The target was HypA, a bacterial nickel metallochaperone involved in hydrogenase maturation. Its site centred on the C-terminal strand, with neighbouring strands and a helix alongside. The binder was a 120-residue nanobody, numbered sequentially along the chain. Nothing was measured experimentally: all structures and binding effects were computational predictions.

Target sequence: MHELSLVLDVIRQVEALARQRGAQRVTSIKLRLGPHAHLSASHLRDLFPLIARGTMAEGARVDIDVRVDPDDPYAHDVLLESVEMEL

Starting nanobody: EVQLVESGGGLVQPGGSLRLSCAASGFPTSGYSMAWFRQAPGKEREFVAESKTPRSLIYGASVVGRFTMSRDDSKNTVYLQMNSLRAEDTAVYYCAAGPKGSPRNEPQYWGQGTLVTVSS

Modelled complex:
Amino acid sequence: MHELSLVLDVIRQVEALARQRGAQRVTSIKLRLGPHAHLSASHLRDLFPLIARGTMAEGARVDIDVRVDPDDPYAHDVLLESVEMEL
Amino acid sequence: EVQLVESGGGLVQPGGSLRLSCAASGFPTSGYSMAWFRQAPGKEREFVAESKTPRSLIYGASVVGRFTMSRDDSKNTVYLQMNSLRAEDTAVYYCAAGPKGSPRNEPQYWGQGTLVTVSS
Repeated sequence: MHELSLVLDVIRQVEALARQRGAQRVTSIKLRLGPHAHLSASHLRDLFPLIARGTMAEGARVDIDVRVDPDDPYAHDVLLESVEMEL
Repeated sequence: EVQLVESGGGLVQPGGSLRLSCAASGFPTSGYSMAWFRQAPGKEREFVAESKTPRSLIYGASVVGRFTMSRDDSKNTVYLQMNSLRAEDTAVYYCAAGPKGSPRNEPQYWGQGTLVTVSS
């Protein structure tokens, strides 16, 4: 369930940010996936729309930047890189 | 002649605020996606924010929650309100413009930049 927890944390983060802005919805997110992360890009793409149902991120486009730099300080992380929202 | 002219940079203490402006000429901003980028000394240029329309905004995660981008196409001007500034926000800030439909990756026009220094 580590994968589910990671996706939930991203969705909670983007919802909080959207609410802070008074946005109506999150329309896309860009994620950075470290080279040693335990969640593949394909799993992330499959999980995100399921967990996003009923949230402000429902239907959001997910762009994933897979990092290859082994010296990346976030090599084991799934990080939010950017968020697009509609006011 | 296309021009983007940034203003509003300066020296500010951590936790402070600044508002940047970018005045565009030679093209209507309403036809373009407008963006802010920044470059700290010794680092690669970093995406900060993009406004595809007045209602469609993209923020980099390092600034989301602290920075607010807006645009006033009637004045051909875009803004970046920067709150809760940190030392890590020290950089030259650039205004940029590019075609709509590109999510910030291919600006056609760049300003010369305005320096923001966050230091006690």

At the outset, the binder's CDR2 ran along the target's strand, with backbone hydrogen bonds from binder R55, L57, Y59 and framework A61 to target L87, M85, V83 and E81, respectively. Each round was compared with the incumbent, the best design so far.

## Round 1: P54E

Binder P54, in CDR2, only grazed target L87. Variant P54E, scored against the target, showed essentially no change in predicted affinity. Glutamate was equally peripheral, which probably explained the tolerance. The starting design stayed.

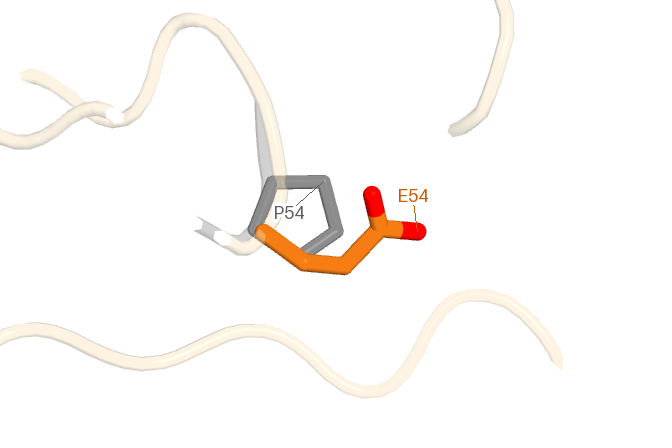
P54E, with no target residue near enough to draw; close-ups show old side chains in gray, new ones in orange and target residues in blue. Throughout, dashed lines are the polar contacts of just the one model drawn; the text goes by what most predictions agree on, which may be fewer bonds.

## Round 2: S56D+Y59L

Binder S56 hydrogen-bonded to target E84, and Y59 paired with the backbone of target V83. The computed verdict on S56D+Y59L was detrimental, and both were discarded. Leucine kept the backbone bond, but aspartate lost the E84 bond. An acid near E84 may have been unwelcome, though neither substitution was isolated.

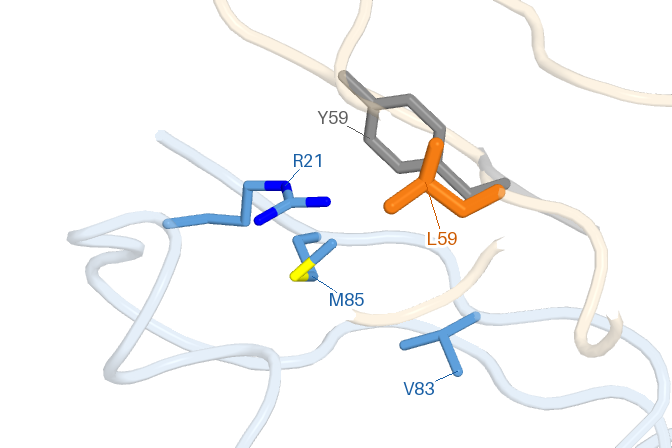
Y59L beside target R21, V83 and M85.

## Round 3: K52H

Binder K52, in CDR2, packed against target E84 and formed a salt bridge with it. The bottom line on K52H was far poorer predicted binding, and lysine stayed. No reliable pose emerged. Shorter and mostly uncharged, histidine presumably could not replace the ion pair.

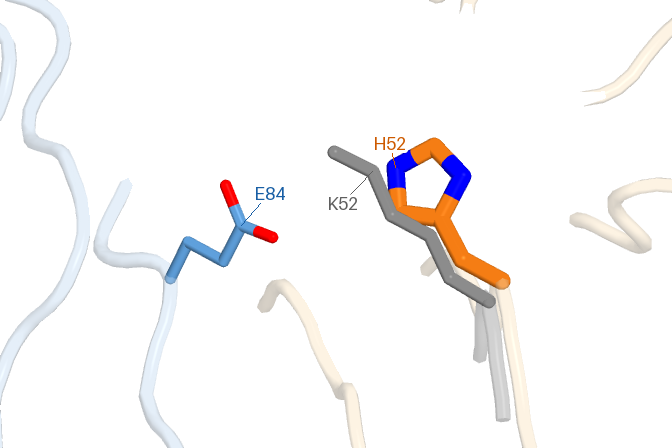
K52H with target E84.

## Round 4: K52E

This substitution reversed the charge of the same lysine facing target E84. With K52E, binding dropped, per the model, and the incumbent stood. The pose shifted, pairing glutamate with target R21 and breaking contacts with target L80, E84 and L87. Repulsion from E84 plausibly drove the move.

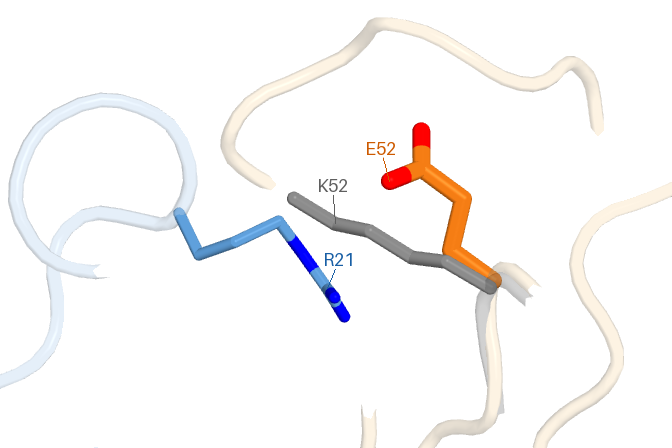
K52E with target R21, the old binder laid onto the new pose.

## Round 5: I58R

Binder I58, in CDR2, packed against target E84. Variant I58R gained predicted affinity and became the incumbent. Arginine lay across target S82, V83 and E84. Its broader reach and positive charge near E84 apparently outweighed its closeness to the target's like-charged R61.

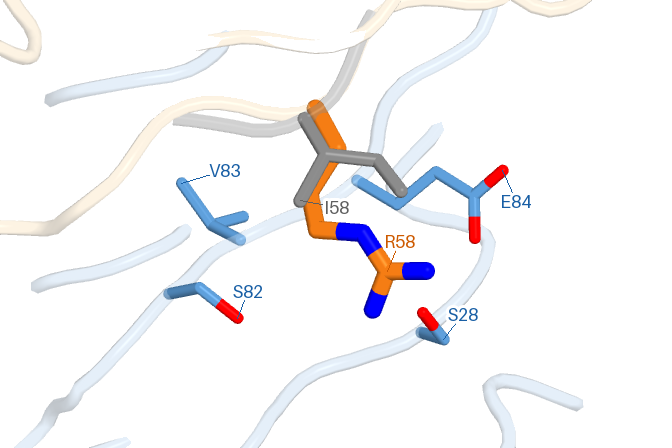
I58R with target S28, S82, V83 and E84.

## Round 6: L57Y

Binder L57 paired with the backbone of target M85 and packed against target L87. The computed verdict on L57Y was beneficial, and it was carried forward. Tyrosine kept both contacts, while binder Y59 and V64 gained packing on target M85 and V83, and binder S56 lost its E84 bond. The benefit may have come from neighbours settling differently.

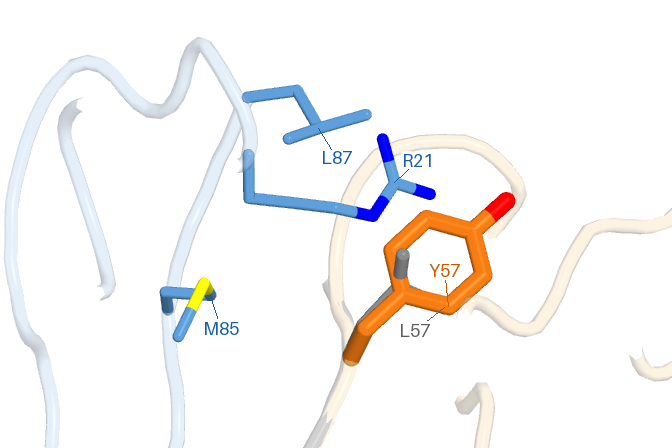
L57Y with target R21, M85 and L87.

## Round 7: R58K

In the incumbent, binder R58 packed along target S82 to E84, hydrogen-bonded to S28 and S82, and formed a salt bridge with E84. R58K came out with poorer predicted binding and was dropped. Lysine retained only the E84 packing. Charge alone seemed insufficient without arginine's broad, hydrogen-bonding guanidinium group.

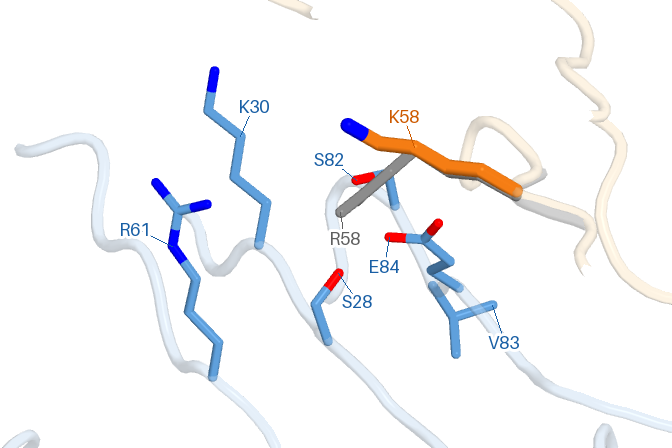
R58K with target S28, S82, V83 and E84.

## Round 8: Y57F

Binder Y57 bonded to target M85 through its backbone and rested against target L87. With Y57F, binding held about steady, per the model, so tyrosine stayed. Phenylalanine kept both contacts, suggesting the hydroxyl was dispensable. Binder K52 lost its salt bridge without evident cost.

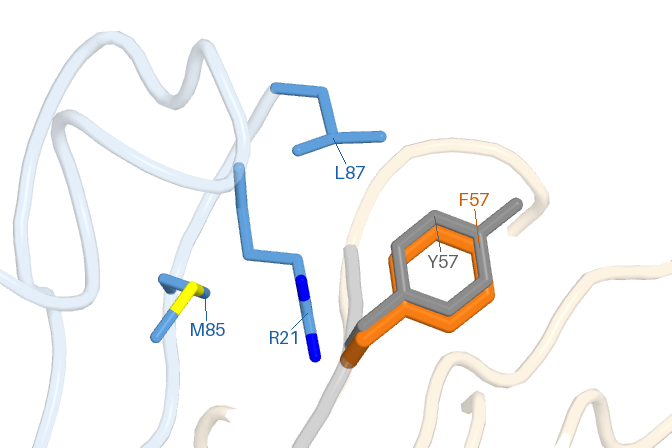
Y57F with target R21, M85 and L87.

## Round 9: Y57I

This substitution removed the binder ring that lay against target L87. Variant Y57I showed little change in predicted affinity and was not adopted. Isoleucine kept the backbone bond but lost the L87 packing, while binder S56 regained its bond to target E84. A ring thus appeared optional, and the contacts did not explain why leucine had fared worse.

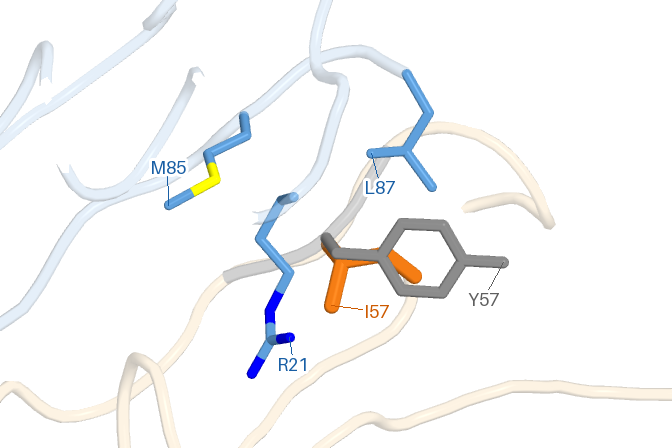
Y57I with target R21, M85 and L87.

## Round 10: R58T

Binder R58 linked target S28, S82 and E84 through polar contacts. The model judged R58T detrimental, and arginine stayed. Threonine packed against target V83 and E84 but made none of those bonds, probably because it was short and uncharged.

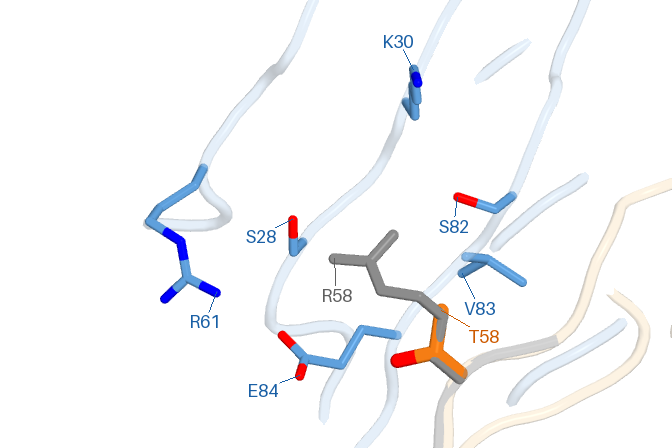
R58T with target S28, S82, V83 and E84.

## Round 11: Y57W+Y59D

Binder Y57 rested on target L87, while Y59 hydrogen-bonded to target R21 and packed against M85. The bottom line on Y57W+Y59D was far poorer predicted binding, and both were rejected. Tryptophan kept tyrosine's contacts and aspartate formed a salt bridge with R21, but binder V64 and T68 lost packing on target V83 and R21. Extra bulk or a partly buried charge could have been responsible; the pairing left this unresolved.

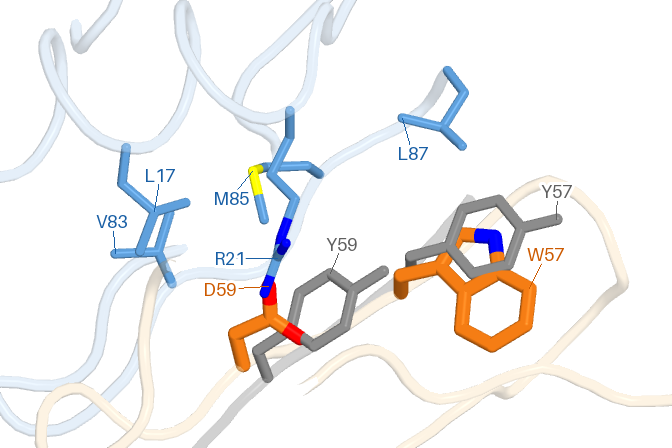
Y57W+Y59D with target L17, R21, V83, M85 and L87.

## Round 12: S56E

Binder S56 now only brushed target E84 and M85. With S56E, modelled binding fell, so serine stayed. Glutamate merely skimmed M85, and binder V64 lost its packing on target V83. As with aspartate earlier, a negative charge likely sat badly near target E84 and E86.

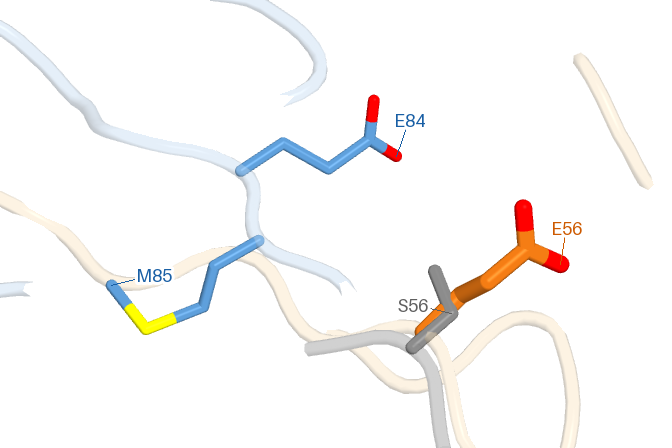
S56E with target E84 and M85.

## Round 13: K52L

Binder K52 formed its salt bridge with target E84 while lying near target R61. Variant K52L lost predicted affinity and was set aside. Leucine scarcely reached E84, and binder R58 lost its bonds to target S28 and S82. All three replacements pointed to a preference for a long, positive side chain.

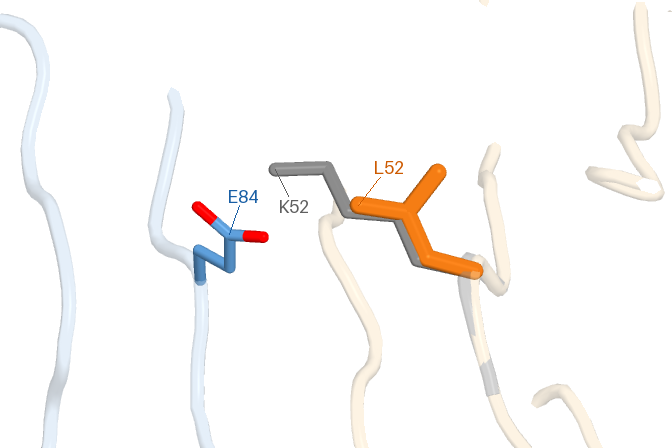
K52L with target E84.

## Round 14: R55E

Binder R55, in CDR2, formed a salt bridge with target E86 and bonded to the backbone of target L87 through both main chain and side chain. The computed verdict on R55E was detrimental, leaving the incumbent in place. Only the main-chain bond survived. Glutamate was probably ill suited to E86 and the nearby chain terminus.

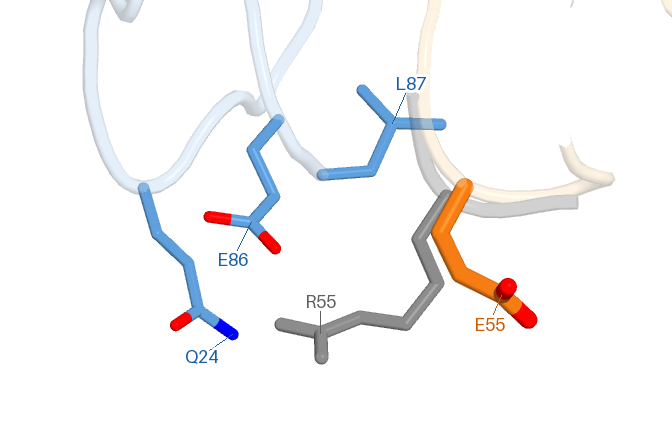
R55E with target Q24, E86 and L87.

## Round 15: R55H+Y57F

Binder R55 held target E86 and L87, and Y57 packed against L87. R55H+Y57F gave poorer predicted binding, and neither was kept. Histidine retained only the main-chain bond, whereas phenylalanine preserved tyrosine's contacts. Since Y57F alone had been neutral, losing arginine was the likelier cause.

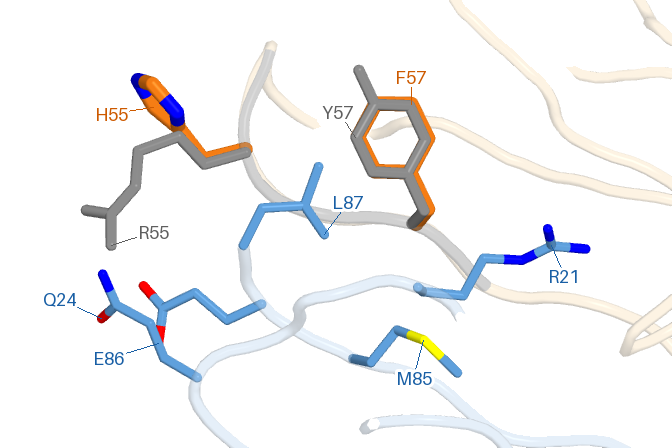
R55H+Y57F with target M85, E86 and L87.

## Round 16: E50R+S56I

Binder E50, in CDR2, sat near the like-charged target E84, and S56 made only glancing contact with target E84 and M85. With E50R+S56I, binding rose, per the model, and both were kept. Arginine found no stable partner, isoleucine packed against target E84 and E86, and binder R58 lost its salt bridge. Relieved repulsion, added packing or both could have explained the gain.

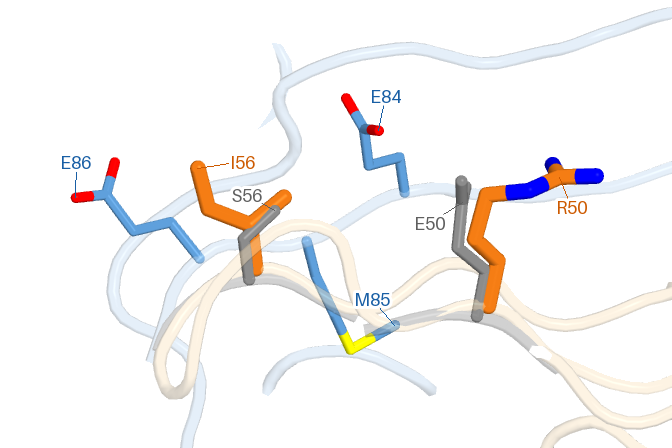
E50R+S56I with target E84, M85 and E86.

## What the target favored

The best design carried E50R+S56I+L57Y+I58R. Its predicted binding was far better than the start's, with a confidently modelled interface.

Final nanobody: EVQLVESGGGLVQPGGSLRLSCAASGFPTSGYSMAWFRQAPGKEREFVARSKTPRIYRYGASVVGRFTMSRDDSKNTVYLQMNSLRAEDTAVYYCAAGPKGSPRNEPQYWGQGTLVTVSS

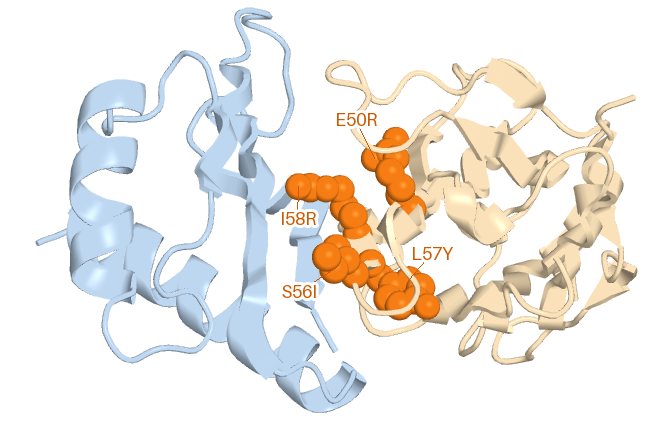
The final complex, with the target in pale blue, the binder in pale orange and side chains differing from the start as orange spheres.

The predictions favored a CDR2 paired backbone to backbone with the target's terminal strand, with framework residues resting against target L17, Q20 and R21. Long, positive side chains suited the strand's acidic face: binder K52 for target E84, R55 for target E86 and L87, and R58 for target S28 and S82 to E84, where lysine fell short. Binder position 57 accepted tyrosine, phenylalanine or isoleucine about equally. I56 and R50 were favored as a pair, and Y59 was replaced only within unsuccessful pairs.

The predictions argued against acids at binder positions 52, 55 and 56, although peripheral position 54 tolerated one, and against trading the basic residues at 52, 55 or 58 for shorter side chains.